Reading a charged strand: antibody designs against a DUF4314 domain

The target here is a DUF4314 domain-containing protein from Bacillota, and the site is an awkward mix. Along one strand, acidic, basic and greasy residues follow one another, with more charge close by. A binder has to pair the charges without burying any of them unpaired, and still find enough greasy surface to hold on to.

The binder is an antibody Fv with a heavy chain (HC) and a light chain (LC). Every structure and every outcome below was computed, not measured, and the predicted effects on binding may be wrong. Residues are numbered sequentially along each chain, so these are not standard antibody numbers.

Target sequence: MGKVFVDTIVKFTREGDKIPLEIVWDDGRKFQVDRVLDITRAASLKAGGRGIRYKCRVKGKEIYLFFDDDKWFVETENR

Starting design: VH: EVKLQESGGGLVQPGGSLKLSCATSGFTFSDYAFYWVRQTPEKRLEWVAYIFAQSGITYYPDTVKGRFTISRDNAKNTLYLQMSRLKSEDTAMYYCARVDDDIDAIYWGQGTTVTVSS VL: DIVLTQSPSSLSASLGDTITITCHASQNINDIFSWYQQKPGNIPKLLIYKASNLHTGVPSRFSGSGSGTGFTLTISSLQPEDIATYYCQQLALNILTFGGGTKLEIK

Predicted complex (target, then binder):
């Protein structure tokens, strides 16, 4: 399990929410986010209450996209 | 059998308030996100509120923001829509709608009618 | 917002005809797209999910096609019970929007 830092295209709503739209993998591959299935604050993630976890579906697979310390990353077993 | 049954509709004057309920059974309520969707007298369908399954974060279109509040009570398997400062253009059939992620579609409730008239 | 432009708004056809209803999305939604049928006095009923998959119990004369931005519902061998309003719907990015509907009448 490792972090892959990604570029992310994000819609910032006027209510202050972030909606991820597209992820650019570290090898340059681009993935559209099909749907954002849920959002969890880091207080629920045992990480000291700082980050946000987005449960996303990308090409039919569920992934967790994280925003923490102004960086976006995916935790995955494979690159 | 999956059931979604709305209640709480009725006739209300402009400026009034109503609280809609959606009683559910036949599935694990806490696993699902929900919309409230309304159908206007002109037969247009539009979403008016959304709530995530786990986080409980909510979204609203600009037409109802600040006036409508969606909430859920997972212990009672019930979804709610609090409507305030109602306008004549809020007259519609209101449906709760379960989001079925595996087919990317919604499962419709039976609907409850809200009429906003002097 | 993702806009669905559905056409035609109304359609009159004869029994046995084949008709098509189209829906255009303002941006790519892949196959996160459904068709619903609403008969007079009833709630909407799912016909097609993920653009082309027939929902359980829907007659095979109904079919859906498309991906990305253009989608088509085809109804062949029209039957009297097909009198209804048809709606397209998309759920990409968890943004729920509907087309304006197509009222089908059989003359």
């Amino acid at each position: 399990m490792g972090k892959v830092f990604v570029d992310t295209i994000v819609k910032f709503t006027r209510e202050g929410d972030k909606i991820p739209l597209e992820i650019v993998w570290d090898d340059g591959r681009k993935f559209q986010v099909d749907r954002v299935l849920d959002i969890t604050r880091a207080a629920s993630l045992k990480a000291g209450g700082r980050g946000i976890r987005y449960k996303c579906r990308v090409k039919g697979k569920e992934i967790y996209l994280f925003f923490d310390d102004d960086k976006w990353f995916v935790e995955t077993e494979n690159r | 059998e999956v059931k979604l049954q709305e209640s709480g509709g009725g006739l209300v004057q402009p400026g009034g308030s109503l609280k809609l309920s959606c009683a559910t059974s036949g599935f694990t309520f806490s696993d699902y996100a929900f919309y409230w969707v309304r159908q206007t007298p002109e037969k247009r369908l539009e979403w008016v509120a959304y709530i995530f399954a786990q986080s409980g974060i909510t979204y609203y279109p600009d037409t109802v923001k600040g006036r409508f509040t969606i909430s859920r009570d997972n212990a009672k398997n019930t979804l709610y829509l609090q409507m305030s400062r109602l306008k004549s253009e809020d007259t519609a059939m209101y449906y709760c709608a379960r989001v079925d992620d595996d087919i990317d579609a919604i499962y419709w409730g039976q609907g409850t009618t809200v009429t906003v008239s002097s | 917002d993702i806009v669905l432009t559905q056409s035609p708004s109304s359609l009159s056809a004869s029994l046995g005809d084949t008709i098509t209803i189209t829906c255009h999305a303002s941006q790519n939604i892949n196959d996160i797209f459904s068709w619903y049928q609403q008969k007079p006095g009833n709630i909407p009923k799912l016909l097609i999910y993920k653009a082309s998959n027939l929902h359980t119990g829907v007659p095979s004369r109904f079919s859906g096609s498309g991906s990305g931005t253009g989608f088509t519902l085809t109804i062949s061998s029209l039957q009297p019970e097909d009198i209804a309003t048809y709606y397209c719907q998309q759920l990409a990015l968890n943004i729920l929007t509907f087309g304006g509907g197509t009222k089908l009448e059989i003359k």

The target strand at the center of the site runs D34, R35, V36, L37, D38, I39. R57 adds positive charge nearby, L21 and V33 offer small hydrophobic patches, and R14, E15 and D17 sit at one edge.

In the starting model, HC CDR-H2 lay along V36 to I39, with F52 on the greasy stretch and Q54 and S55 hydrogen bonding around D38. In CDR-H3, D101 and D104 formed salt bridges with R35, and D104 also reached R57. The light chain covered D34, R35 and L21. This was the first baseline; each design was compared with the best one so far.

The first design carried LC L93I, in CDR-L3. L93 packed on the target's L21 and V33, while its backbone hydrogen bonded with the backbone of D34. Introduce L93I and what you got was no real shift in predicted binding, so the baseline stayed. I93 kept the backbone bond and the packing on L21 but lost V33. One aliphatic side chain had replaced another of the same size, which probably explains the small effect.

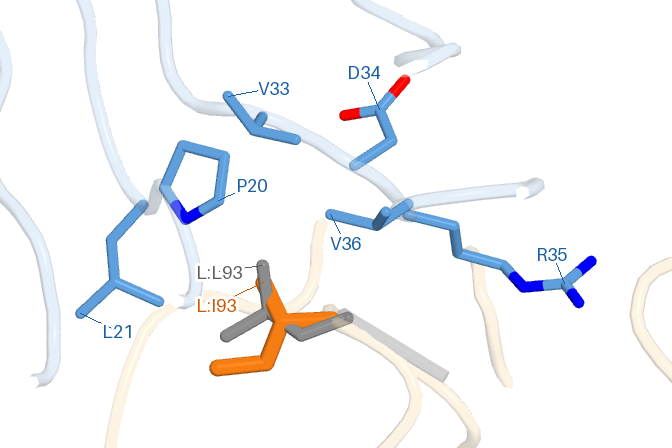
LC L93I near target residues L21, V33 and D34, with the old side chain in gray, the new one in orange and the target in blue. Each close-up shows one of several predicted models, with close polar atoms joined by dashes; some don't hold up in repeat predictions, and the text doesn't count them.

The next design paired HC D101V with LC L93N. D101 made a salt bridge with the target's R35 and a backbone hydrogen bond to R57; L93 was as before. Following these two replacements, the binder was predicted to bind less tightly, and the baseline stayed. V101 packed on L37 but could not pair with R35, and the salt bridge from HC D104 to R35 disappeared too. N93 kept only its backbone bond. Lost charge pairing is a likely cause, though the pair can't say which replacement did the harm.

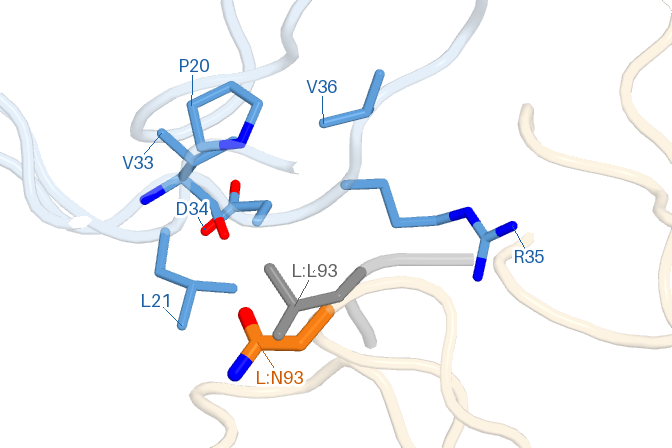
LC L93N near target residues L21, V33 and D34.

Another pair followed: HC Q54H and HC D101H. Q54 touched the target through a backbone hydrogen bond to D38, and D101 held R35 as described. Here's what the two histidines did, according to the prediction: they kept affinity about unchanged, and the baseline was not replaced. H54 hydrogen bonded to D38 through its side chain. H101 hydrogen bonded to R35 and to the backbone of L37, and also packed on L37. These polar contacts may have made up for the lost salt bridge.

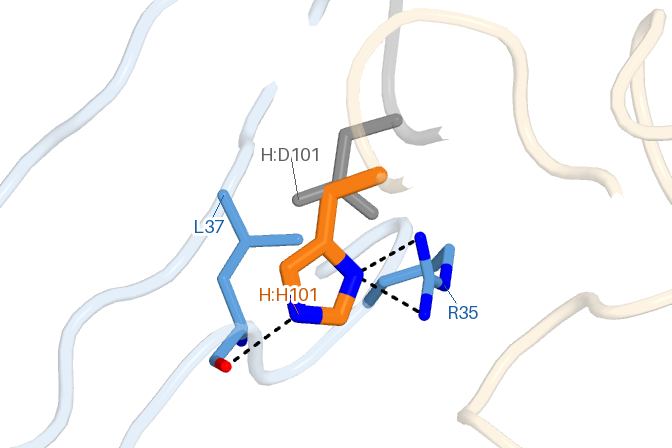
HC D101H beside target residues R35 and L37.

LC L91Y came next. L91, in CDR-L3, packed on the target's R35. L91Y vs. the baseline, in predicted binding: advantage to the baseline, which was kept. Y91 still packed on R35 and even gained a hydrogen bond to it, so the contacts don't explain the loss. The larger ring may have fitted poorly, but that is only a guess.

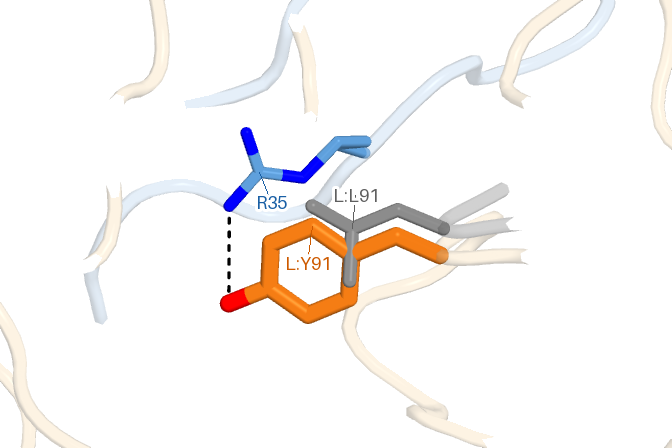
LC L91Y beside target residue R35.

HC Q54S returned to CDR-H2, where Q54 reached D38 only through its backbone. The replacement was expected to raise affinity for the target, and this design became the new baseline. S54 kept the backbone bond and added a side-chain hydrogen bond to D38. A short hydroxyl side chain suits an acidic neighbor, and that extra bond is the likeliest reason for the predicted gain.

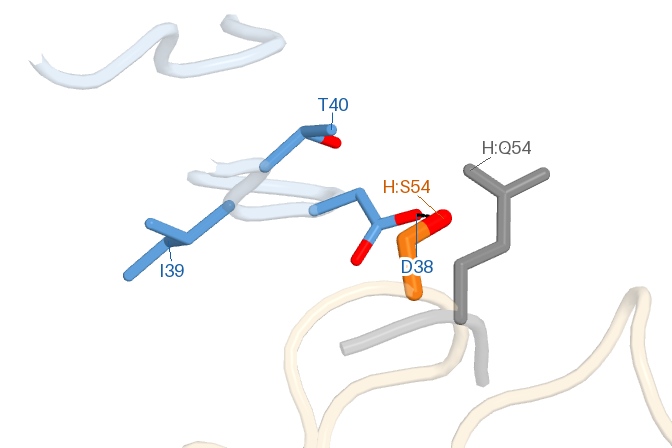
HC Q54S near target residues D38, I39 and T40.

On that baseline, LC I32L altered CDR-L1. I32 packed on the target's D34 and R35. Introduce I32L and what you got was a predicted tie, with no change of baseline. L32 packed on the same two residues, while LC L93 lost its packing on L21. The two side chains are equally large and greasy, so a similar result is unsurprising.

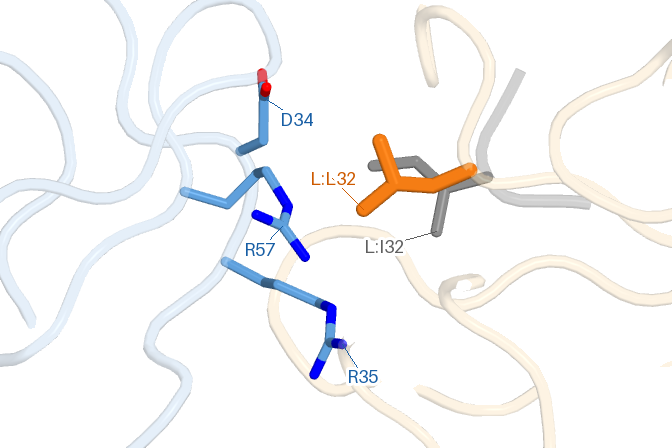
LC I32L near target residues D34 and R35.

The following design combined HC Y59G with HC D104A. Y59 packed on the target's D17, and D104 made salt bridges with both R35 and R57. Following these replacements, the binder was predicted to bind far less tightly, and the baseline stayed. The model no longer placed either new residue reliably against the target. Glycine has no side chain to pack and alanine has no charge to offer two arginines, so both losses may have mattered; the design doesn't separate them.

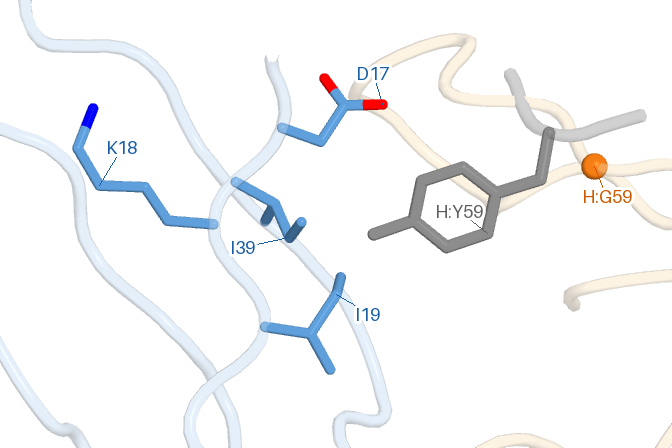
HC Y59G near target residues D17, K18, I19 and I39.

Next came HC S55M with LC A92Y. S55 packed on the target's I39 and hydrogen bonded to its backbone, through both its own backbone and its side chain. A92 made only marginal contact with D34 and R35. Here's what the pair was predicted to do: raise affinity, giving a new baseline. M55 gave up the side-chain hydrogen bond but spread over I39, T40, R41 and I52, while Y92 packed on D34. Added contact area is a plausible reason, with the credit unresolved between the two.

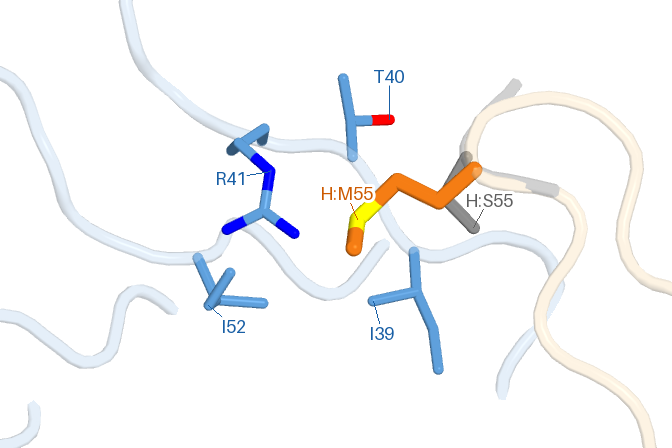
HC S55M near target residues I39, T40, R41 and I52.

LC F33L changed a CDR-L1 residue with no steady contact to the target. F33L vs. the baseline, in predicted binding: roughly a tie, and the baseline stood. L33 didn't touch the target either. The hydrogen bond from LC N30 to D34 was lost in this model, apparently at little cost.

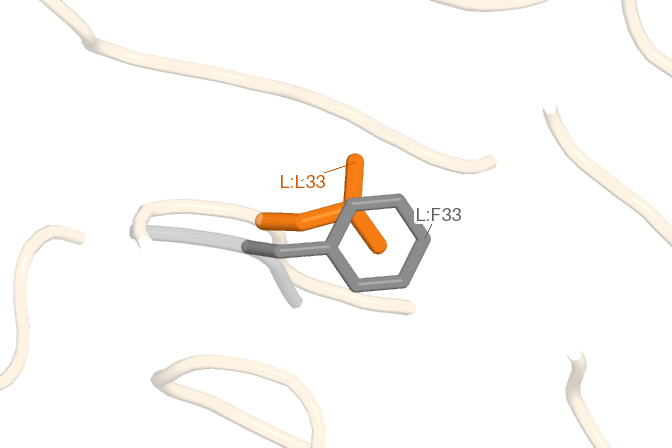
LC F33L, with no target residue close enough to be drawn.

LC Y92W and LC L93M were then made together. Y92 packed on the target's D34; L93 packed on L21 and kept its backbone bond with D34. The pair was expected to leave affinity about intact, so the baseline remained. W92 still packed on D34. M93 kept the backbone bond but shifted its packing from L21 to V33 and D34. One greasy contact seems to have been traded for another.

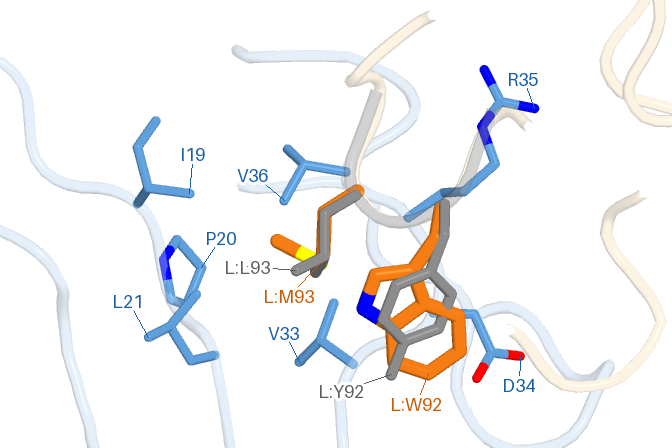
LC Y92W and L93M near target residues L21, V33 and D34.

HC M55L put a shorter greasy side chain where M55 covered I39, T40, R41 and I52. Introduce M55L and what you got was no clear shift in predicted binding; M55 was retained. L55 kept the backbone bond with I39 and the packing on I39 and T40, but no longer reached R41 or I52. Those outer contacts may add little.

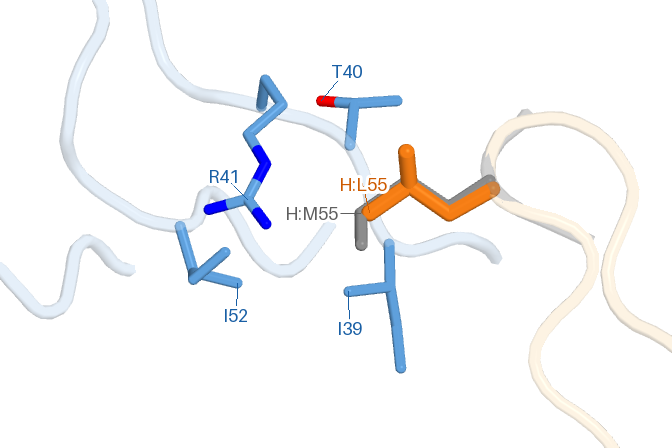
HC M55L near target residues I39, T40, R41 and I52.

LC Y92L removed the aromatic ring that packed on D34. Following it, the binder was predicted to bind about as tightly as the baseline, which stayed in place. L92 still packed on D34, and LC L93 regained V33, while LC N30 lost its hydrogen bond to D34. An aromatic ring does not look essential here.

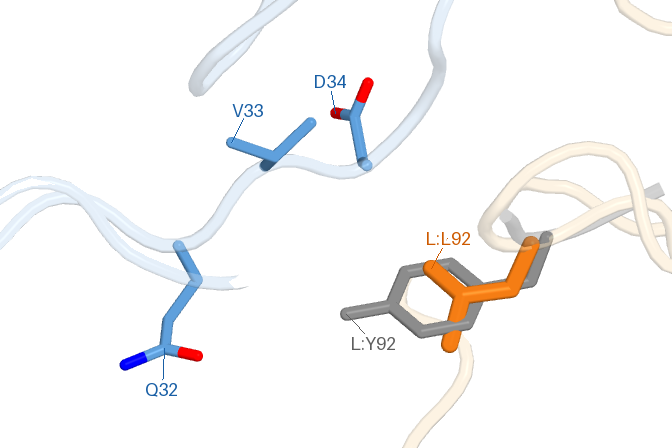
LC Y92L near target residues V33 and D34.

LC Y92R put a positive charge at the same position, again in place of packing on D34. Here's what it was predicted to do: keep affinity about unchanged, so Y92 stayed. R92 formed a salt bridge with D34, as opposite charges should. The new bond may have only balanced the packing it replaced.

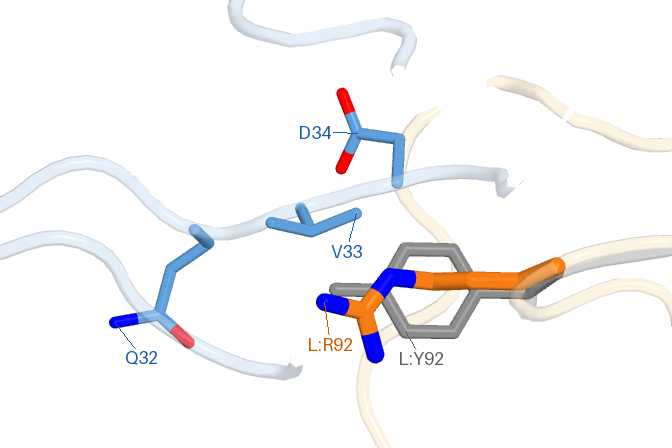
LC Y92R near target residues V33 and D34.

HC F52L replaced the CDR-H2 phenylalanine that packed on the target's V36, L37, D38 and I39. F52L vs. the baseline, in predicted binding: advantage to the variant, which became the new baseline. The contacts don't explain this. L52 packed only on I39, M55 lost its backbone bond with I39 and its packing on I52, and Y59 lost contact with I19.

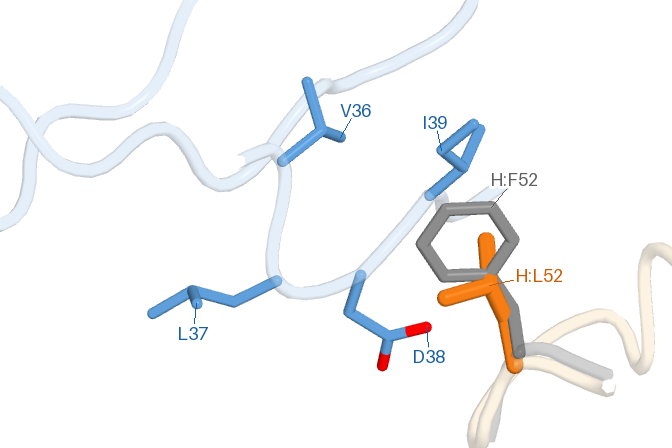
HC F52L near target residues V36, L37, D38 and I39.

LC L91I revisited the residue packing on R35. It was expected to leave affinity for the target about intact, and L91 was kept. I91 packed on R35 just as L91 had, in keeping with their equal size and similar character.

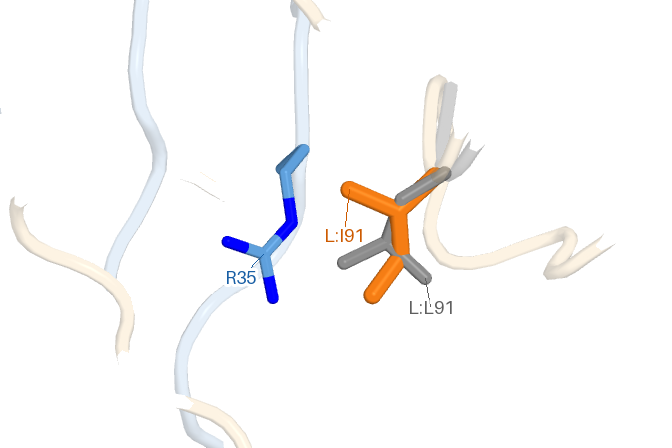
LC L91I beside target residue R35.

The overall best was therefore the design with HC F52L, Q54S and S55M and LC A92Y, predicted to bind far better than the starting antibody.

Final design: VH: EVKLQESGGGLVQPGGSLKLSCATSGFTFSDYAFYWVRQTPEKRLEWVAYILASMGITYYPDTVKGRFTISRDNAKNTLYLQMSRLKSEDTAMYYCARVDDDIDAIYWGQGTTVTVSS VL: DIVLTQSPSSLSASLGDTITITCHASQNINDIFSWYQQKPGNIPKLLIYKASNLHTGVPSRFSGSGSGTGFTLTISSLQPEDIATYYCQQLYLNILTFGGGTKLEIK

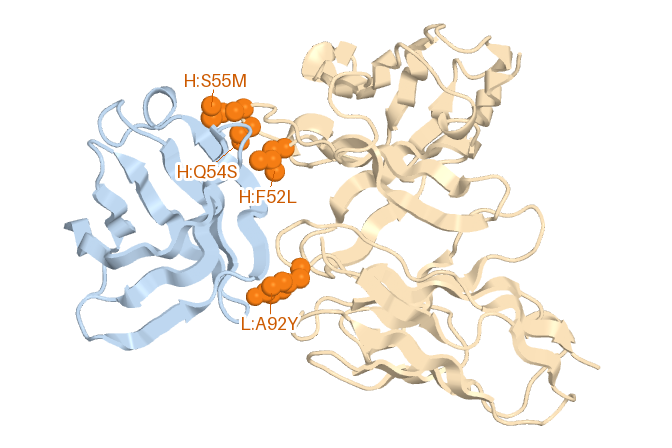
The whole final complex, with the target in pale blue, the binder in pale orange and the side chains that differ from the start as orange spheres.

What does this target want from a binder? The predictions favor acids facing its arginines. HC D101 and D104 pair with R35, and D104 also with R57. Designs that lost either acid to a greasy residue were predicted to bind less well, though always alongside a second replacement. Histidine at 101 held level, also in a pair, so a polar side chain may suffice there.

Along the strand from D38 to T40, the predictions favor a small hydroxyl residue at HC 54, next to D38. At HC 55 a greasy side chain looks suitable: methionine arrived in a pair with a predicted gain, and leucine matched it. At HC 52 leucine was preferred to phenylalanine, for reasons the contacts leave open. HC Y59, which packs on D17, is best kept, since its one replacement, glycine, was part of the steepest predicted drop.

On the light chain, the predictions favor medium-sized aliphatic residues against R35 at positions 32 and 91; tyrosine at 91 is best avoided, even though it can hydrogen bond. Position 93 accepts leucine or isoleucine, and probably methionine, while asparagine appeared only in a pair predicted to be weaker. Position 92, over D34, is forgiving: tyrosine, leucine and arginine came out about level, as did tryptophan in a pair. Above all, avoid leaving R35 and R57 without a partner, and don't count on extra contacts alone to improve predicted binding.